Nanobody design against a DUF4125 domain-containing protein

The target is a DUF4125 domain-containing protein from Desulfovibrionaceae.

Target sequence: MAKDKRTQLIEQIIKLELDMFLAVNNRGGTSLCQERPESFRIMRNMTHSVLPYEYLESYLADLEQAVIDKRNLMTEKYALMEGLIPKQNNSPAITEIVSMESEWRKEVAAQFPRSVHPDGHQSFCLYLGSELQTYSPKTLDIYLAYAQSVQEKHGNLVRERYEILMRMLGYESLTHCEESIAKPVK

Starting nanobody sequence: EVQLVESGGGLVKPGGSLRLSCAASGFTVSDFVMAWFRQAPGKEREFVSAITRNGRTFYADSVKGRFTISRDNAKNSLYLQMNSLRAEDTAVYYCARLDQPALLFFGEGSAYWGQGTLVTVSS

Here is the predicted structure of the unmutated complex.
Amino acid sequence: MAKDKRTQLIEQIIKLELDMFLAVNNRGGTSLCQERPESFRIMRNMTHSVLPYEYLESYLADLEQAVIDKRNLMTEKYALMEGLIPKQNNSPAITEIVSMESEWRKEVAAQFPRSVHPDGHQSFCLYLGSELQTYSPKTLDIYLAYAQSVQEKHGNLVRERYEILMRMLGYESLTHCEESIAKPVK
Amino acid sequence: EVQLVESGGGLVKPGGSLRLSCAASGFTVSDFVMAWFRQAPGKEREFVSAITRNGRTFYADSVKGRFTISRDNAKNSLYLQMNSLRAEDTAVYYCARLDQPALLFFGEGSAYWGQGTLVTVSS
Repeated sequence: MAKDKRTQLIEQIIKLELDMFLAVNNRGGTSLCQERPESFRIMRNMTHSVLPYEYLESYLADLEQAVIDKRNLMTEKYALMEGLIPKQNNSPAITEIVSMESEWRKEVAAQFPRSVHPDGHQSFCLYLGSELQTYSPKTLDIYLAYAQSVQEKHGNLVRERYEILMRMLGYESLTHCEESIAKPVK
Repeated sequence: EVQLVESGGGLVKPGGSLRLSCAASGFTVSDFVMAWFRQAPGKEREFVSAITRNGRTFYADSVKGRFTISRDNAKNSLYLQMNSLRAEDTAVYYCARLDQPALLFFGEGSAYWGQGTLVTVSS
């Protein structure tokens, strides 16, 4: 019932992200994501919920600084995805994080091919890379260190995000979703 | 076999109402995330509304407040009540069972689709 500090941070992050998201101007049109703000909130919630408290604090600070600087990080991310602006962040952490999460997504799609389709792999990597371009060096370092620790323990952050998503949709697990699709009703 | 059969489309004047129905066979609608999509001529298929296994509903901003998704488990059917219709609502409407419910969030995935029902909103 009472919200803890972690939940409050995630809600603050999502509020700022949604404000930026709804203000994005693309080439002559509203993006698909702008038409579904509730889906945006769920996507951002699952994205952030698997990451440590130190990341949440640092990323919130990045968002708050962007507001002060009159920058819209969502505009920058989507412009990067569409090739409208050049990459400006040369941190090697970006390539390392995308490489780890790329392999994690391949593992999830291999194990749960009905629930997680391989065709989305390239879009996943483009989105993640473009988002990481907007991160401060401090936030990238925290993310990379955490991703490396998960990798060393043979964990999978992409799997964790899907498990959160499936429970939000009323499945017990990603396995439950996969089995439901696999069993035709006669 | 999985089948989805839409009905209830037609010609209606702006400001009017229609109720779309989707009769499902070969599976139980309450066991899946179910959705409505639409496609206007020359445009990509776009999300309209969804209802999750636990009854949570989602709406595209362009239809929120005007359209209502529901299901009737006894009839194994999905519905879309469309009110205050506008010319830009003109499209073929598709019922879908989302096998990959992440389609709502990431834009990739597969679903079982119905054949569609045409809704035309015109003076």

Every structure here is a computed model, and every verdict on binding is predicted from that model rather than measured.

What happens when the nanobody takes the swaps p.Asn54Val, p.Asp99Leu and p.Gln100Asp? In the parent (the best design so far), Asn54 of CDR2 touches target Gly170. In CDR3, Asp99 meets target Ile181, while Gln100 lies against target Arg114, Ser115 and His117 and hydrogen-bonds to the Arg114 backbone.

Result: The mutant scores far below the parent and is dropped. It has no reliable modelled pose, so no single swap can be blamed.

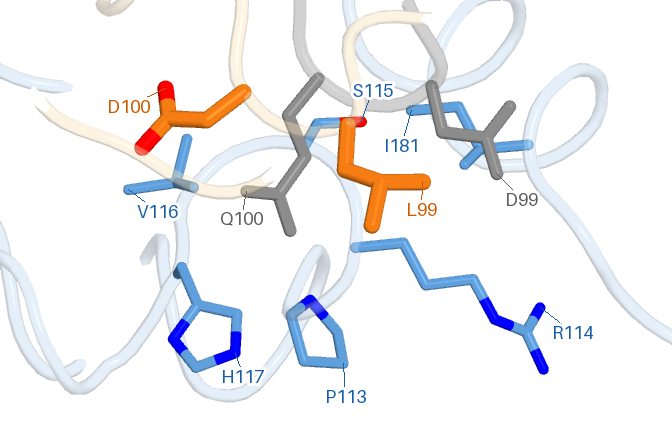
Swaps p.Gln100Asp and p.Asp99Leu near target Arg114, His117 and Ile181, with old side chains gray, new ones orange and target residues blue. In every panel, a dashed line is a polar contact in that particular model; some don't hold up in repeat predictions, and the text doesn't count them.

How do p.Arg53Gln, p.Leu98Trp and p.Phe105Val fare together? Arg53 of CDR2 hydrogen-bonds to the target backbone at Leu169 and Gly170. In CDR3, Leu98 grazes target Tyr171, and Phe105 rests on target Ser39, Ile42, Leu165 and Leu169.

Result: They score far below the parent, with no dependable placement on the target. Shrinking Phe105 may sacrifice hydrophobic packing, but the other swaps could also matter.

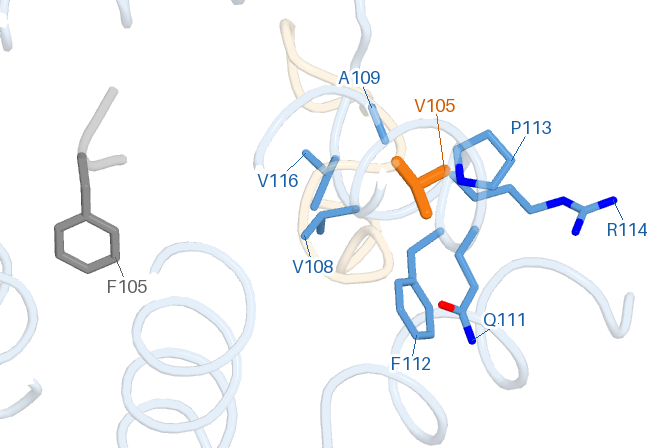
Swap p.Phe105Val, with the mutant overlaid on the parent's pose and target Val108, Phe112 and Val116 drawn.

What about p.Glu108Thr alone? Glu108 of CDR3 only brushes target Gly120.

Result: This mutant scores about level with the parent, which stays. Thr108 makes no lasting contact, suggesting that the negative charge contributes little here.

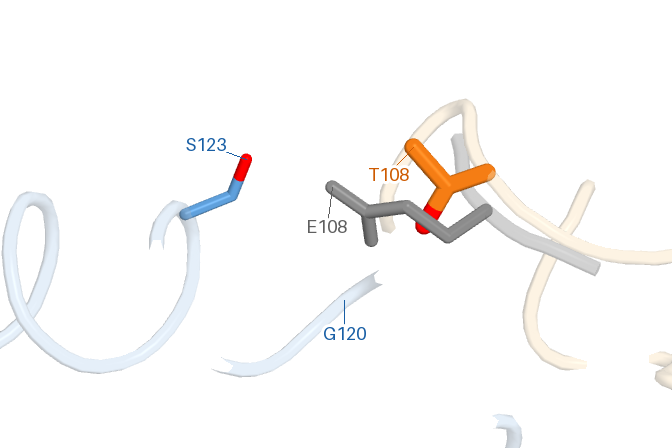
Swap p.Glu108Thr with target Gly120 and Ser123.

What does p.Phe105Asn do? It puts a small amide in place of the CDR3 ring that contacts target Ser39, Ile42, Leu165 and Leu169.

Result: The mutant scores far below the parent and cannot be placed with confidence. Asparagine is probably too short and polar for this largely hydrophobic patch of helix residues.

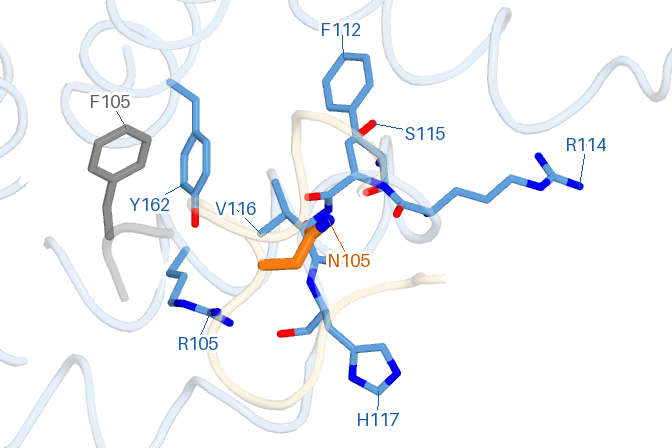
Swap p.Phe105Asn, with the mutant overlaid on the parent's pose and target Phe112, Val116 and Tyr162 drawn.

What follows from p.Arg56Phe, p.Gln100Leu and p.Leu104Ser? Arg56 of CDR2 leans on target Ile42. In CDR3, Gln100 hydrogen-bonds to the target's Arg114 backbone, and the Leu104 backbone bonds to target Arg36.

Result: The combination scores far below the parent. Leucine cannot reproduce glutamine's side-chain hydrogen bond, but without a trustworthy pose the cause stays open.

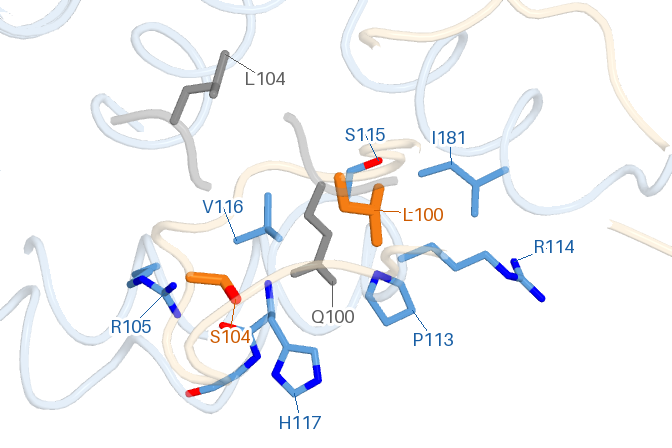
Swaps p.Gln100Leu and p.Leu104Ser, overlaid on the parent's pose, with target Arg114, Ser115 and His117.

How does the nanobody respond to p.Asp31Asn, p.Val33Pro and p.Asp99Ala? In CDR1, Asp31 skims target Tyr171, and Val33 skims target Leu169 and Tyr171. Asp99 of CDR3 touches target Ile181.

Result: It scores far below the parent, and its pose is uncertain. Proline might distort the end of CDR1, though its effect is not isolated.

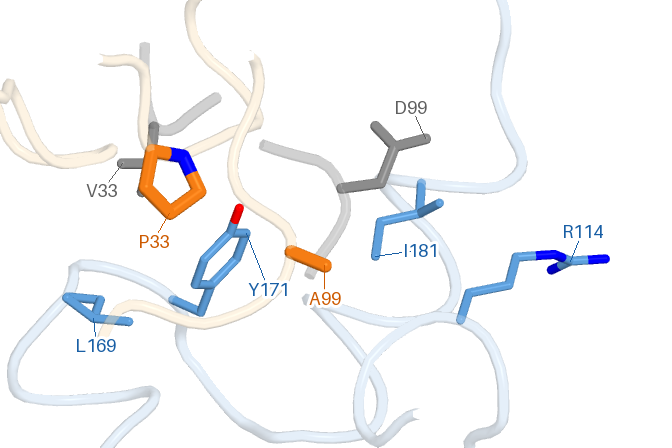
Swaps p.Asp99Ala and p.Val33Pro with target Leu169, Tyr171 and Ile181.

What comes of p.Phe32Leu, p.Gln100Asp and p.Glu108Thr? Phe32 of CDR1 touches target Ser180. In CDR3, Gln100 lies along target Arg114, Ser115 and His117, and Glu108 brushes target Gly120.

Result: This mutant scores far above the parent and replaces it, carrying all three swaps forward. Leu32 contacts target Tyr171, Ser180 and Ile181, and the neighbouring Val33 backbone gains a hydrogen bond to that tyrosine. Asp100 lies against target Ser115, Val116 and His117, hydrogen-bonding to the target's His117 backbone and Tyr162. Thr108 stays peripheral and made little difference alone, so the gain probably comes from one or both of the other swaps.

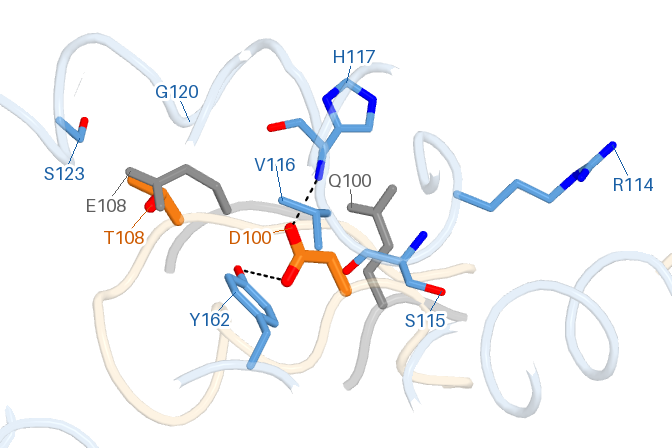
Swaps p.Gln100Asp and p.Glu108Thr with target Ser115, His117, Gly120 and Tyr162.

What if p.Leu32Phe puts the CDR1 ring back? The parent's Leu32 touches target Tyr171, Ser180 and Ile181.

Result: The reversal scores below the parent, so leucine stays. Phe32 keeps only target Ser180, and binder Val33 loses its hold on target Tyr171. The smaller leucine seems to let CDR1 settle more snugly.

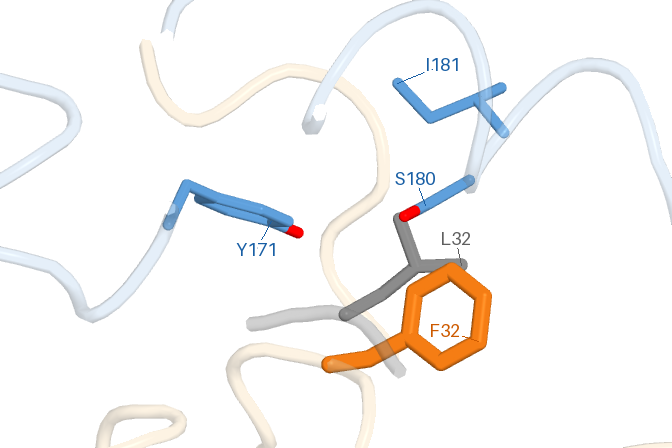
Swap p.Leu32Phe with target Tyr171, Ser180 and Ile181.

How does p.Phe58Leu compare? Phe58 of CDR2 sits against target Glu38 and Ile42.

Result: Scoring above the parent, this mutant becomes the new parent. Leu58 keeps both partners, and the binder's Leu104 backbone gains a hydrogen bond to target Ser39, although Leu32 loses contact with target Tyr171. A less bulky hydrophobic side chain may help CDR3 approach the helix carrying Ser39.

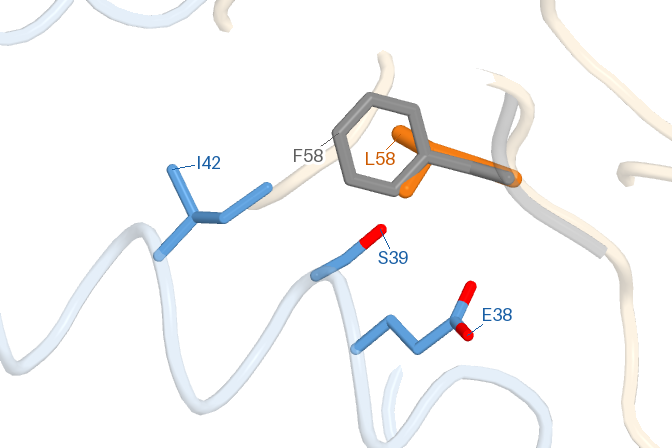
Swap p.Phe58Leu with target Glu38, Ser39 and Ile42.

What is the effect of p.Leu32Gln? Leu32 of CDR1 now rests on target Ser180 and Ile181.

Result: The mutant scores far below the parent. Gln32 hydrogen-bonds to target Tyr171 and the Ser180 backbone, but no longer packs against Ile181. The new bonds probably fail to repay the lost hydrophobic contact and the cost of stripping water from an amide.

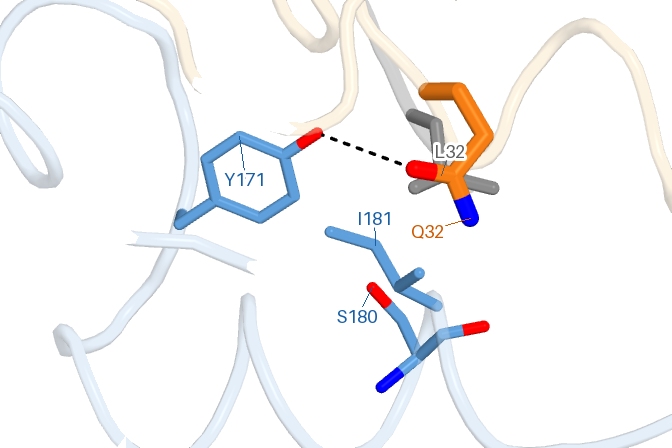
Swap p.Leu32Gln with target Tyr171, Ser180 and Ile181.

Where do p.Thr28Lys, p.Asn54His and p.Pro101Ile lead? Thr28 of CDR1 has no stable target partner, Asn54 of CDR2 touches target Gly170, and Pro101 of CDR3 lies on target Met166 and Leu169.

Result: Together they score below the parent. His54 adds target Leu169 and Ile101 adds target Leu165, but binder Asp100 loses target Ser115, Val116 and its bond to the His117 backbone. Proline may hold that aspartate in position, though this mutant cannot establish it.

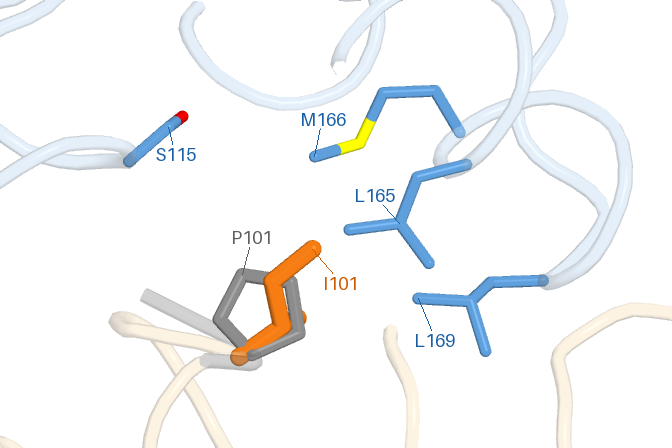
Swap p.Pro101Ile with target Leu165, Met166 and Leu169.

What happens with p.Asp99Asn? It removes the charge from a CDR3 residue that touches target Ile181.

Result: The mutant scores roughly even with the parent and is not kept. Asn99 makes the same contact, so the charge appears dispensable.

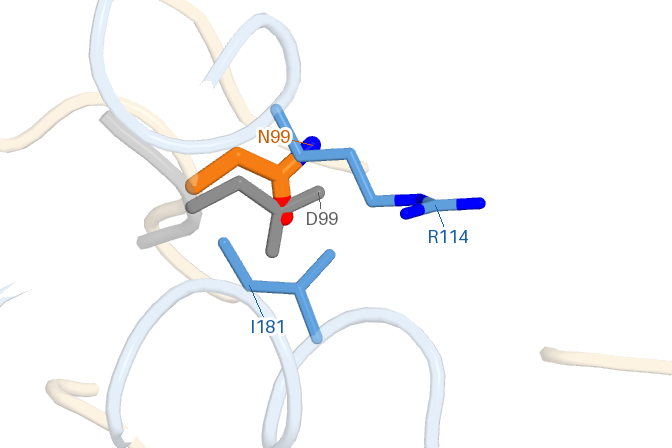
Swap p.Asp99Asn with target Arg114 and Ile181.

How do p.Asn54Thr, p.Leu58Lys and p.Phe105Ala turn out? In CDR2, Asn54 meets target Gly170, and Leu58 meets target Glu38 and Ile42. Phe105 of CDR3 now covers target Ser39, Ile42, Met43 and Leu165.

Result: They score far below the parent, and no convincing pose emerges. This fits the earlier losses on replacing Phe105, although the CDR2 swaps may contribute.

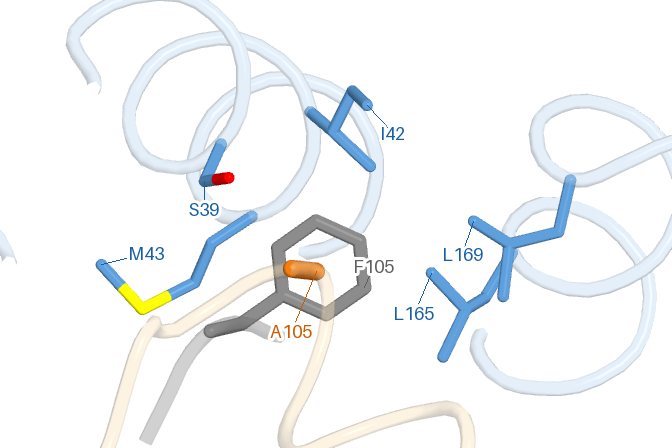
Swap p.Phe105Ala with target Ser39, Ile42, Met43 and Leu165.

What about p.Gly26Leu, p.Leu32Asn and p.Thr108Arg? In CDR1, Gly26 just reaches target Pro184 and Val185, while Leu32 rests on target Ser180 and Ile181. Thr108 of CDR3 grazes target Gly120 and Ser123.

Result: This set scores far below the parent and lacks a reliable pose. A polar residue at binder position 32 may hurt as glutamine does, but the three effects cannot be separated.

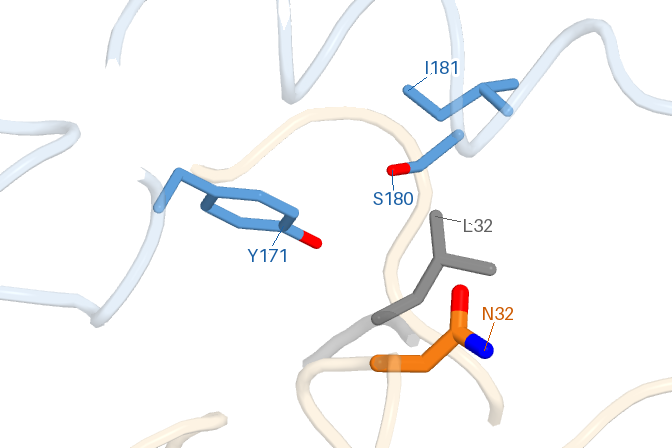
Swap p.Leu32Asn with target Tyr171, Ser180 and Ile181.

What does p.Asp100His bring? Asp100 of CDR3 lies along target Ser115 to His117 and hydrogen-bonds to the target's His117 backbone and Tyr162.

Result: Histidine scores far below the parent's aspartate. It bonds to the target backbone at Arg114 and His117, but the Tyr162 bond disappears and binder Ser110 loses target His117. A compact carboxylate probably bridges the loop and the tyrosine better than a bulkier ring.

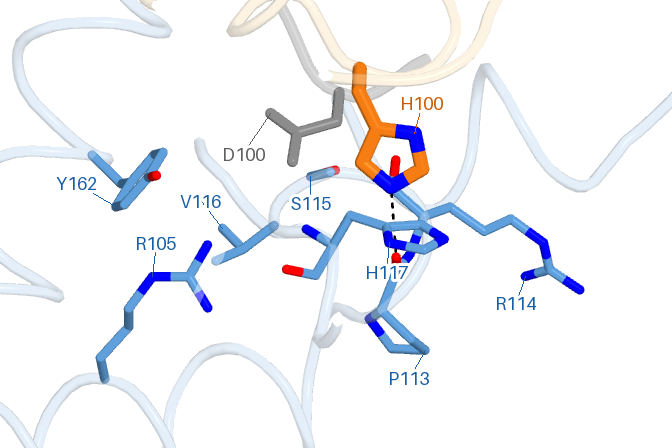
Swap p.Asp100His with target Arg114, His117 and Tyr162.

How does p.Leu103Tyr fare? Leu103 of CDR3 hydrogen-bonds through its backbone to target Arg36.

Result: The mutant scores about the same as the parent, which is retained. Tyr103 only brushes target Arg36, and binder Leu104 loses its bond to target Ser39, while the binder's Tyr59 backbone gains one to target Glu38. These changes may roughly cancel.

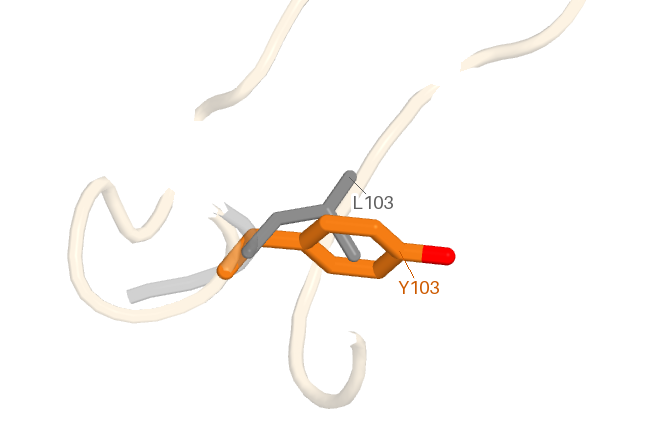
Swap p.Leu103Tyr, with no target residue near enough to draw.

The best design overall carries p.Phe32Leu, p.Phe58Leu, p.Gln100Asp and p.Glu108Thr. It scores far above the starting nanobody, and its interface is predicted with confidence.

Final sequence: EVQLVESGGGLVKPGGSLRLSCAASGFTVSDLVMAWFRQAPGKEREFVSAITRNGRTLYADSVKGRFTISRDNAKNSLYLQMNSLRAEDTAVYYCARLDDPALLFFGTGSAYWGQGTLVTVSS

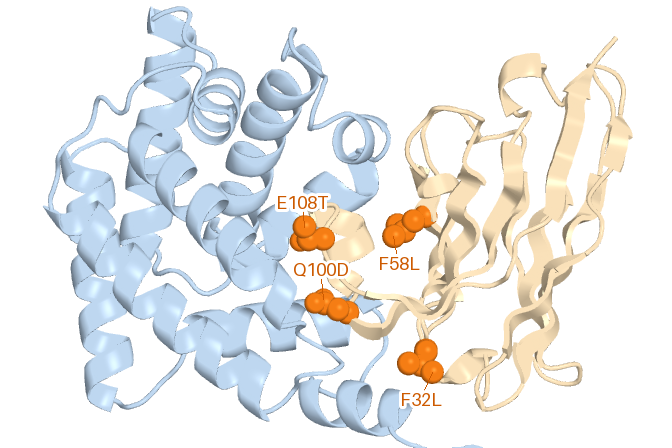
The final complex, with the target pale blue, the binder pale orange and side chains that differ from the start as orange spheres.

Against this target, the predictions favor a CDR3 that combines hydrophobic packing with well-placed polar contacts. Binder Phe105 covers the patch around target Ile42, Met43 and Leu165, Pro101 lies on target Met166 and Leu169, and the short, acidic Asp100 links the target's His117 backbone to Tyr162. In the other loops, leucine is favored over phenylalanine at binder position 32, against target Ser180 and Ile181, and at position 58, against target Glu38 and Ile42. Backbone hydrogen bonds from binder Val33, Arg53, Asp61, Leu103 and Leu104 support the modelled interface.

The predictions argue against a small or polar side chain at binder position 105, a polar one at 32 and histidine at 100, and more tentatively against replacing Pro101. Binder positions 99, 103 and 108 each tolerate the single swap tried there.